# Fitting an antibody to a charged TUDOR domain surface

Lysines and arginines lie among aspartates and a glutamate on the strands and loops of this site on the Hypervirulence associated protein TUDOR domain-containing protein. A binder must accommodate both signs of charge while competing with the water around them.

Target sequence: MSAEFRKGDKVQWSSHGTTVTGTVEEKITGDTETAGRKVRASRDEPQYRVRSDKTGRDAVHKPDALKRAK

Starting antibody Fv: VH: EVQLLESGGGLVQPGGSLRLSCAASGFTLETYTMSWVRQAPGKGLEWVSSIVSFNGDTYYADSVKGRFTISRDNSKNTLYLQMNSLRAEDTAVYYCAREGRGSYGSRDALDVWGQGTTVTVSS VL: QAVLTQPASLSASPGASASLTCTLRSGISVGEYDIYWYQQKPGSPPQYLLRYFSDSDKQQGSGVPSRFSGSKDASANAGILLISGLQSEDEADYYCMILYYYKRVFGGGTKLTVL

The predicted pose of the binder on its target:
């Protein structure tokens, strides 16, 4: 189904065609609003707030959009 | 009342070592990313090092990497900067600063500063 | 090759406005970054003023008057601190900062004189 991540895990994702490296900050398991964006999530379909190493900006992604990094 | 108080500055010869302390009160130090920022006499601000909330990851300016070590003692609510192989260009006022937290707030802003402690590296 | 460039000094009259610029190095787009601003008066530590990313994503520091505001000029690749209704106590050094690959990078600072 989907990978499971924890706060502090190093991850990578795609943004505007480039690979961004960052850190998992929060697992989101319920509907919420973060960074001005509504996020639909549940315990079965969680999303993750991640923070870019490059800019310090947060993003929210589903598990299948994230890859583990070292 | 949230406060940061630096200590441990002084006069030291080139090649020497010094350990700075930053005592935090009014908040739990471990729950915030903490930074050291320095300012040479008559010059601007230069970030030195940070230690990340909870996981304790550390980051250093290129100018100090390999010579300085940031650490914290959560039981004493105190941040440290161990400075080795000191050089004349390390002469500065050293500030301890707390970074804000949260998704929308003062994230990464240095929202609380100490008064600074002075390090002079001179022969 | 400084990452952030600020003019060394700026003068303005009481009651007027001052526009302080923070220009990012070519290859680093101002649109991607939060721009943080700090004020430092002589003999004192710096004090956080505000953060600006966009009009919908910004933050005023605690106790900072609303006459301090942030913006960006994309064509100049610069962050801007606007101080309106200048008062004598606004005379200070002003620093911009960004987070750049986990580094906290400061500009060189601008000395604002209120005449």
């Amino acid at each position: 189904m989907s990978a499971e991540f924890r706060k502090g895990d190093k991850v990578q994702w795609s943004s505007h065609g480039t690979t961004v490296t960052g850190t998992v900050e929060e697992k989101i398991t319920g509907d919420t609003e973060t960074a001005g964006r509504k996020v639909r999530a549940s315990r079965d379909e969680p999303q993750y707030r991640v923070r870019s190493d490059k800019t310090g900006r947060d993003a929210v992604h589903k598990p299948d959009a994230l890859k583990r990094a070292k | 009342e949230v406060q940061l108080l630096e200590s441990g500055g002084g006069l030291v010869q080139p090649g020497g070592s010094l350990r700075l302390s930053c005592a935090a009160s009014g908040f739990t130090l471990e729950t915030y990313t903490m930074s050291w920022v320095r300012q040479a006499p008559g010059k601007g601000l230069e970030w030195v090092s940070s230690i990340v909330s909870f996981n304790g990851d550390t980051y250093y300016a290129d100018s100090v990497k390999g010579r300085f070590t940031i650490s914290r003692d959560n039981s004493k609510n105190t941040l440290y900067l161990q400075m080795n192989s000191l050089r004349a260009e390390d002469t500065a006022v050293y500030y301890c600063a707390r970074e804000g937290r949260g998704s929308y707030g003062s994230r990464d802003a240095l929202d609380v500063w100490g008064q600074g402690t002075t390090v002079t590296v001179s022969s | 090759q400084a990452v952030l460039t600020q003019p060394a000094s700026l003068s303005a009259s009481p009651g007027a406005s001052a526009s302080l610029t923070c220009t990012l190095r070519s290859g680093i787009s101002v649109g991607e970054y939060d721009i943080y601003w700090y004020q430092q008066k002589p003999g004192s530590p710096p004090q956080y003023l505000l953060r600006y990313f966009s009009d919908s994503d910004k933050q005023q520091g605690s106790g900072v008057p609303s006459r301090f505001s942030g913006s960006k000029d994309a064509s100049a690749n610069a962050g801007i601190l606007l101080i309106s209704g200048l008062q004598s106590e606004d005379e200070a050094d002003y620093y911009c900062m960004i987070l750049y690959y986990y580094k906290r990078v400061f500009g060189g600072g601008t000395k604002l004189t209120v005449l």

All structures and binding changes here come from computation, not experiment. Numbering runs sequentially along each chain. Binder residues are marked VH or VL, and unmarked residues belong to the target. Each design is built on, and compared with, the current lead, initially the starting antibody.

## Around Lys54 and Glu25

Problem: VL Tyr33 rests against Thr55, and VL Tyr102 shares a backbone hydrogen bond with Asp53. Is binding gained or reduced with VL Tyr33 to Phe plus VL Tyr102 to Trp?

Solution: Gained, by prediction, and this becomes the current lead. VL Phe33 packs against both Lys54 and Thr55, while VL Trp102 only grazes Asp53. Extra packing along the lysine may help, but neither replacement can be credited alone.

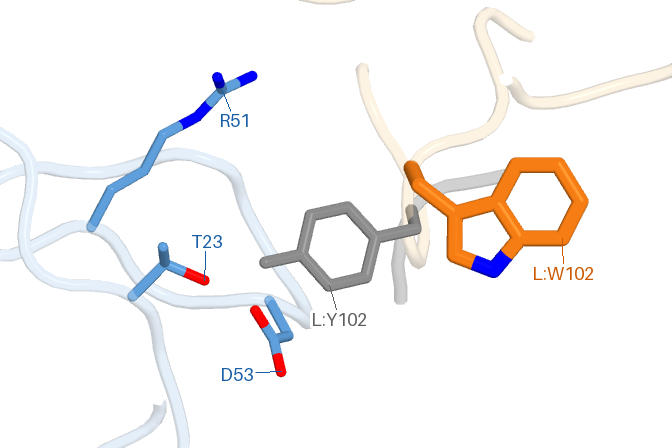
VL Tyr102 to Trp, with the old side chain gray, the new one orange, and target Thr23, Arg51 and Asp53 blue. Only one of the repeated predictions is pictured each time, with dashes for its possible hydrogen bonds; the discussion ignores those that don't recur across predictions.

Problem: VH Ser53 just brushes Lys7. Should we worry that VH Ser53 to Trp might harm binding?

Solution: No, predicted binding improves, and the replacement is kept. The tryptophan only skims Lys7 and Glu25, but neighbouring VH Phe54 now packs against Thr23 and Glu25, while VH Tyr104 leaves Gly36. The benefit may therefore be indirect.

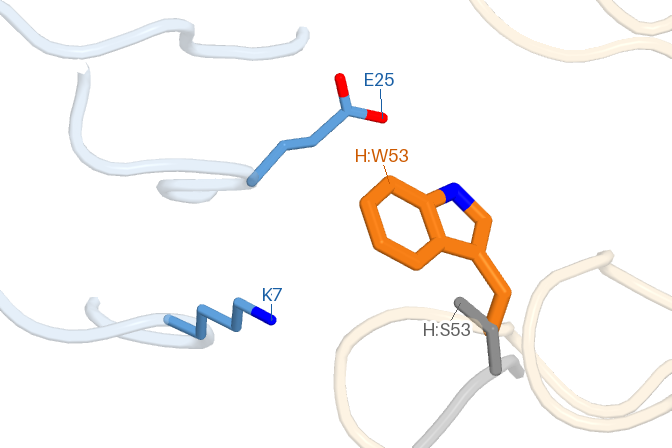
VH Ser53 to Trp, near Lys7 and Glu25.

## The CDR3 loops and their neighbours

Problem: VH Tyr104 now lightly touches Glu33 and Thr34. VL Tyr101 lies against Lys54 and makes backbone hydrogen bonds with Asp53 and Lys54. Does VH Tyr104 to Arg plus VL Tyr101 to Leu leave binding increased, decreased or unchanged?

Solution: Decreased, as computed, so neither is kept. VH Arg104 meets Gly36, and VL Leu101 holds Lys54 but loses the Asp53 bond. VL Phe33 also releases Lys54, and VH Arg101 approaches Arg49. Lost contacts and repulsion could both contribute.

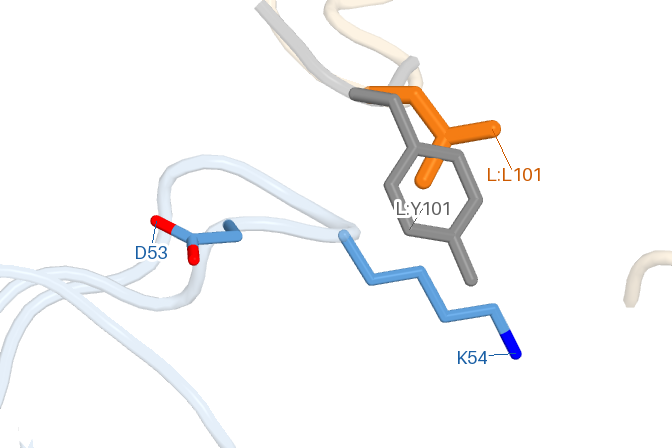
VL Tyr101 to Leu, near Asp53 and Lys54.

Problem: VH Asp108 forms a salt bridge with Arg51. Is binding gained or reduced with VH Asp108 to Gly?

Solution: Gained, the prediction says, making this the current lead. Glycine has no lasting target contact, but VH Glu99 takes over the bridge. One acidic partner may suit Arg51 better than two competing ones.

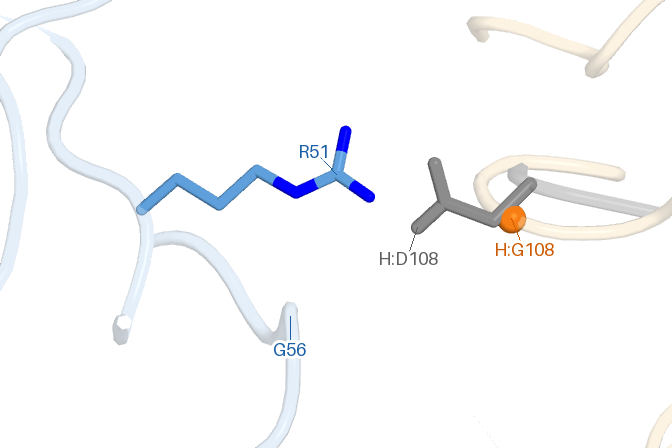
VH Asp108 to Gly, near Arg51 and Gly56.

Problem: VL Phe53 packs against Arg57, and VL Tyr101 engages Asp53 and Lys54. Is VL Phe53 to Tyr plus VL Tyr101 to Arg cause for concern?

Solution: Yes, binding is predicted to worsen, and the current lead stands. VL Tyr53 preserves the Arg57 packing, whereas VL Arg101 retains only the backbone bond to Lys54. Trading a ring for positive charge beside lysine is a plausible cost, despite new packing elsewhere, though this pair cannot isolate it.

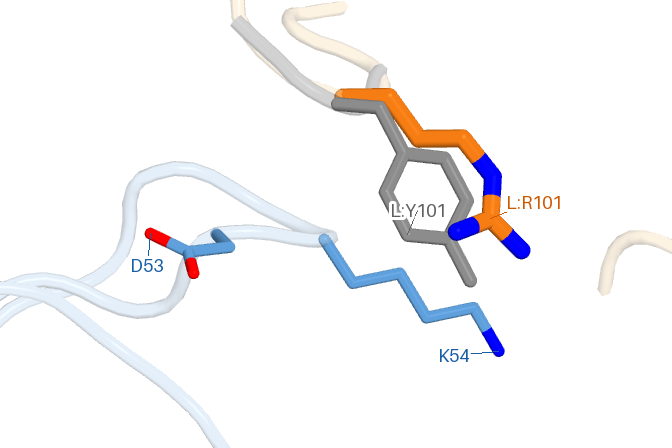
VL Tyr101 to Arg, near Asp53 and Lys54.

Problem: VL Tyr100 scarcely reaches Lys54. Is binding increased, decreased or unchanged by VL Tyr100 to Phe?

Solution: Essentially unchanged in the prediction, so tyrosine stays. Phenylalanine makes the same marginal contact, suggesting that the hydroxyl contributes little.

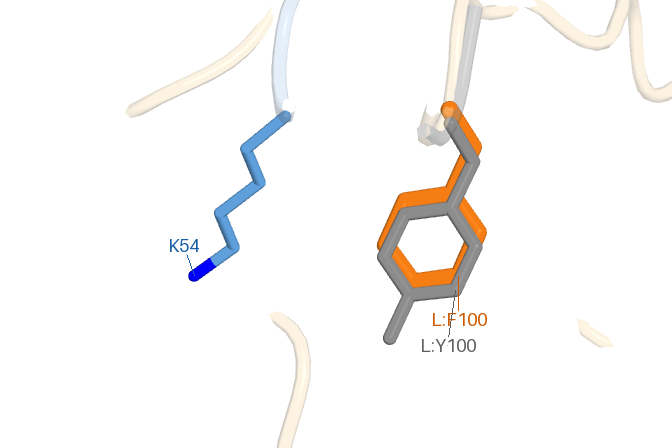
VL Tyr100 to Phe, near Lys54.

Problem: VH Glu99 pairs with Arg51, while VL Leu99 brushes Arg51, Lys54, Thr55 and Gly56. Is binding gained or reduced with VH Glu99 to Asn plus VL Leu99 to His?

Solution: Predicted binding is greatly reduced, and both are dropped. The bridge disappears, VL His99 only skims Lys54 and Thr55, and the antibody shifts. VH Arg107 moves against Arg51, while VH Trp53 and VH Phe54 lose Glu25. Leaving Arg51 without an acidic partner probably hurts, though the histidine may share responsibility.

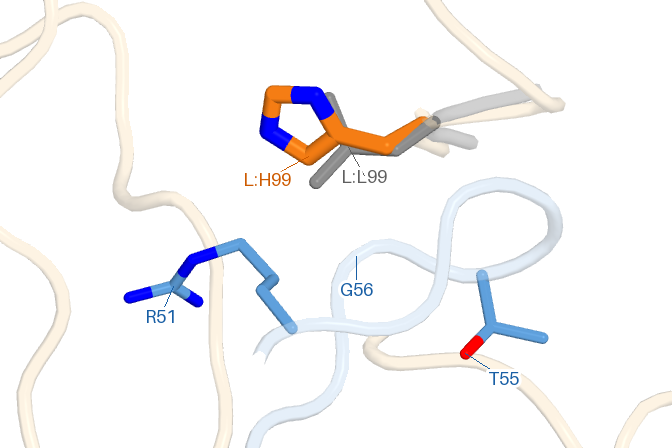
VL Leu99 to His, near Arg51, Thr55 and Gly56.

## From Thr23 across to Asp58

Problem: VH Phe54 covers Thr23 and Glu25, and VL Glu32 forms a salt bridge with Lys54. Should we worry about VH Phe54 to Asn plus VL Glu32 to Ser?

Solution: Yes, computed binding is far worse, so the current lead holds. VH Asn54 instead contacts Lys7 and Gly8 and hydrogen-bonds to the Val24 backbone. VL Ser32 merely grazes Thr55 and Arg57. These contacts apparently cannot repay the combined loss of ring packing and a salt bridge.

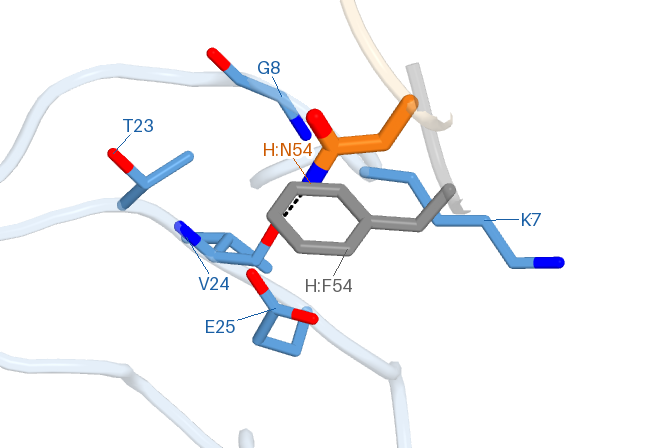
VH Phe54 to Asn, near Lys7, Gly8, Thr23, Val24 and Glu25.

Problem: In the current lead, VH Tyr104 rests on Ala35. How would you classify binding after VH Tyr104 to Ile: increased, decreased or unchanged?

Solution: About unchanged, as modelled, and the replacement is not adopted. Isoleucine also rests on Ala35, whose methyl group seems content with either hydrophobic partner.

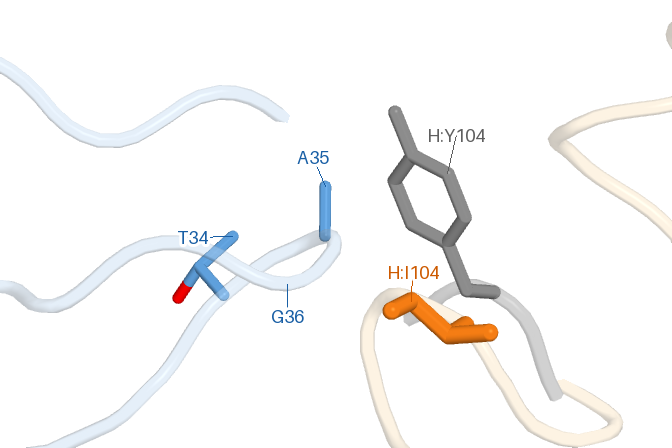
VH Tyr104 to Ile, near Thr34, Ala35 and Gly36.

Problem: VH Arg107 packs and forms a salt bridge with Asp58, but lies near the positive Arg57. Is binding gained or reduced with VH Arg107 to Ser?

Solution: Neither; predicted binding is similar, and arginine stays. Serine hydrogen-bonds to Asp58, while VH Ser103 loses its own bond there. Relief from repulsion may offset the lost interactions.

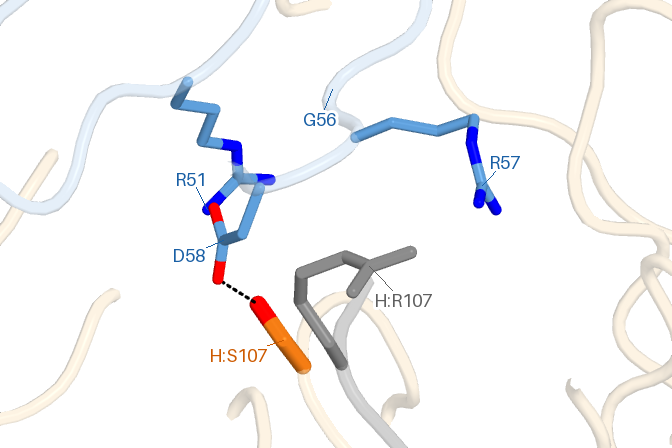
VH Arg107 to Ser, near Arg51, Gly56, Arg57 and Asp58.

Problem: VH Trp53 now packs against and hydrogen-bonds to Glu25, and VL Asp57 forms a salt bridge with Arg57. Might VH Trp53 to Ser plus VL Asp57 to Ala damage binding?

Solution: Yes, it is expected to weaken, and neither is kept. Serine has no stable target contact, and alanine hardly reaches Arg57. The earlier design with this serine also fared worse than its tryptophan counterpart, so the cost of the broken bridge remains uncertain.

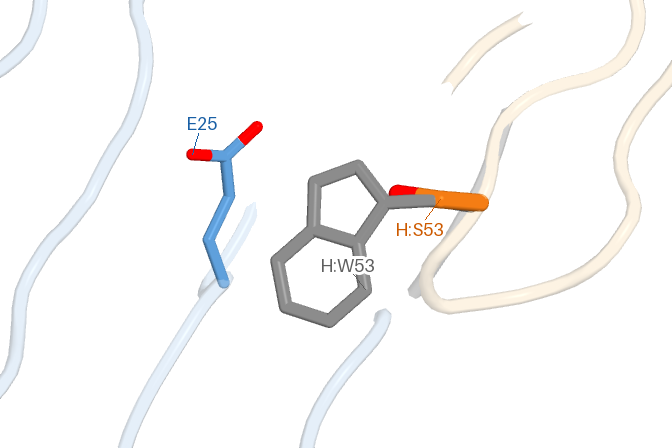
VH Trp53 to Ser, near Glu25.

Problem: VH Phe54 lies across Thr23 and Glu25. Does VH Phe54 to His leave binding increased, decreased or unchanged?

Solution: Decreased, by prediction, so phenylalanine stays. Histidine packs against Gly8 and Thr23 and hydrogen-bonds to Glu25, but neither it nor VH Trp53 packs against that glutamate. Nonpolar coverage here seems worth more than the added hydrogen bond.

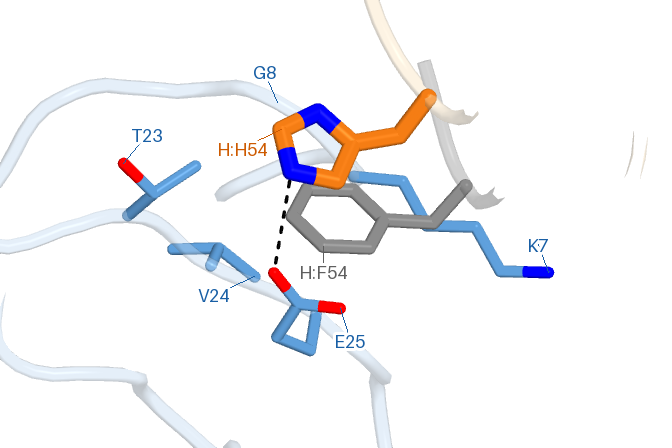
VH Phe54 to His, near Lys7, Gly8, Thr23, Val24 and Glu25.

Problem: VH Ser103 hydrogen-bonds to Asp58, and VL Phe33 sits against Lys54 and Thr55. Is binding gained or reduced with VH Ser103 to Trp plus VL Phe33 to Pro?

Solution: Reduced, as computed, and the pair is set aside. Tryptophan spreads over Thr34, Arg49, Asp58, Ala59 and Val60 without the hydrogen bond. Proline only brushes Thr55, and VH Trp53 loses Glu25. The new packing apparently fails to cover these losses, though either replacement could be responsible.

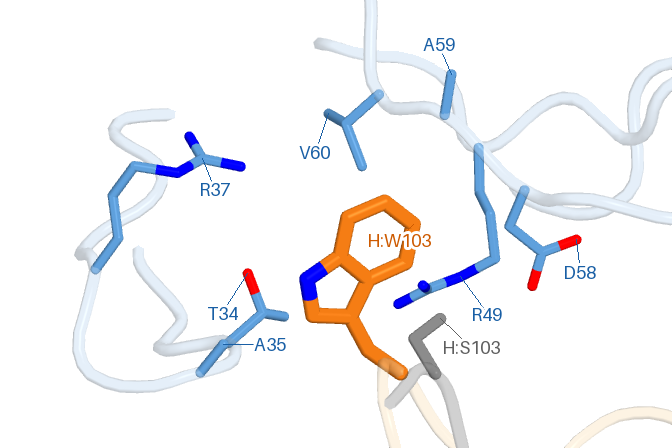
VH Ser103 to Trp, near Thr34, Arg49, Asp58, Ala59 and Val60.

## Beside Glu25 and Asp53

Problem: VH Trp53 meets Glu25 through packing and a hydrogen bond. Should VH Trp53 to Asn worry us?

Solution: No, predicted binding seems little affected, and the current lead stays. Asparagine has no persistent target contact, so the tryptophan's direct interactions appear dispensable. The contacts do not explain why asparagine matches it when serine does not.

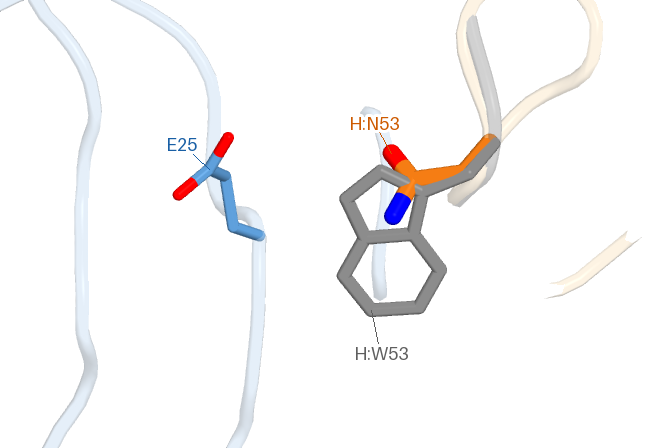
VH Trp53 to Asn, near Glu25.

Problem: VL Tyr101 engages Asp53 and Lys54, while VL Trp102 now covers Arg51 and Asp53, hydrogen-bonding to the latter. Is binding increased, decreased or unchanged by VL Tyr101 to Asn plus VL Trp102 to Gly?

Solution: Sharply decreased in the prediction, and neither is kept. Asparagine retains only the backbone bond to Lys54, glycine scarcely meets Asp53, and VL Phe33 loses Lys54. Removing both rings probably strips this target loop of much of its packing.

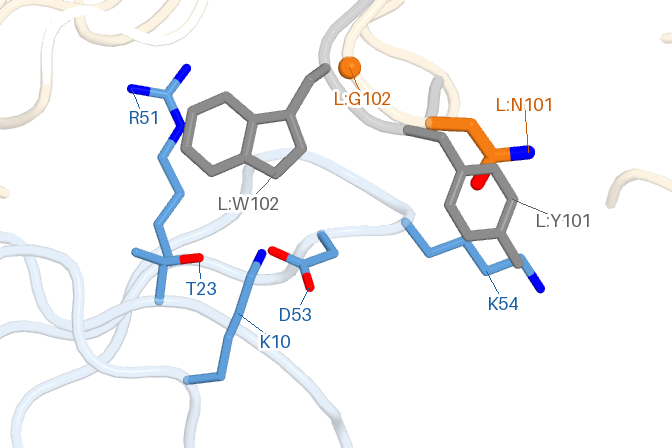
VL Tyr101 to Asn and VL Trp102 to Gly, near Lys10, Thr23, Arg51, Asp53 and Lys54.

## The whole interface

The best design combines VL Tyr33 to Phe, VL Tyr102 to Trp, VH Ser53 to Trp and VH Asp108 to Gly. It is predicted to bind far better than the start, with a confidently modelled interface.

Its sequence: VH: EVQLLESGGGLVQPGGSLRLSCAASGFTLETYTMSWVRQAPGKGLEWVSSIVWFNGDTYYADSVKGRFTISRDNSKNTLYLQMNSLRAEDTAVYYCAREGRGSYGSRGALDVWGQGTTVTVSS VL: QAVLTQPASLSASPGASASLTCTLRSGISVGEFDIYWYQQKPGSPPQYLLRYFSDSDKQQGSGVPSRFSGSKDASANAGILLISGLQSEDEADYYCMILYYWKRVFGGGTKLTVL

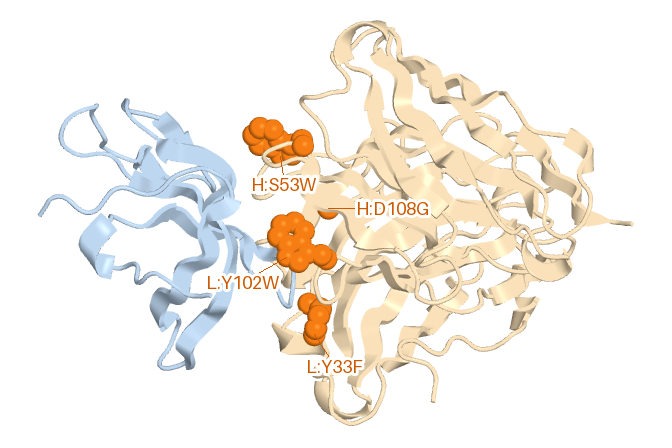
The final complex, with the target pale blue, the binder pale orange, and side chains that differ from the start as orange spheres.

The predictions favor acidic partners for the target's positive charges: VH Glu99 for Arg51, VL Glu32 for Lys54, and VL Asp34 and VL Asp57 for Arg57. They also favor rings, with VH Phe54 over Thr23 and Glu25, and VL Phe33, VL Tyr101 and VL Trp102 along the stretch from Arg51 to Thr55. Of these, only VH Phe54 is tested alone; the rest rely on paired replacements or modelled contacts.

Elsewhere there is latitude: Trp or Asn at VH 53, Tyr or Ile at VH 104, Arg or Ser at VH 107, and Tyr or Phe at VL 100. The predictions argue against serine at VH 53, a polar residue at VH 54, aspartate in place of glycine at VH 108, stripping the rings from VL 101 and VL 102, and leaving the target's Arg51 without an acidic partner.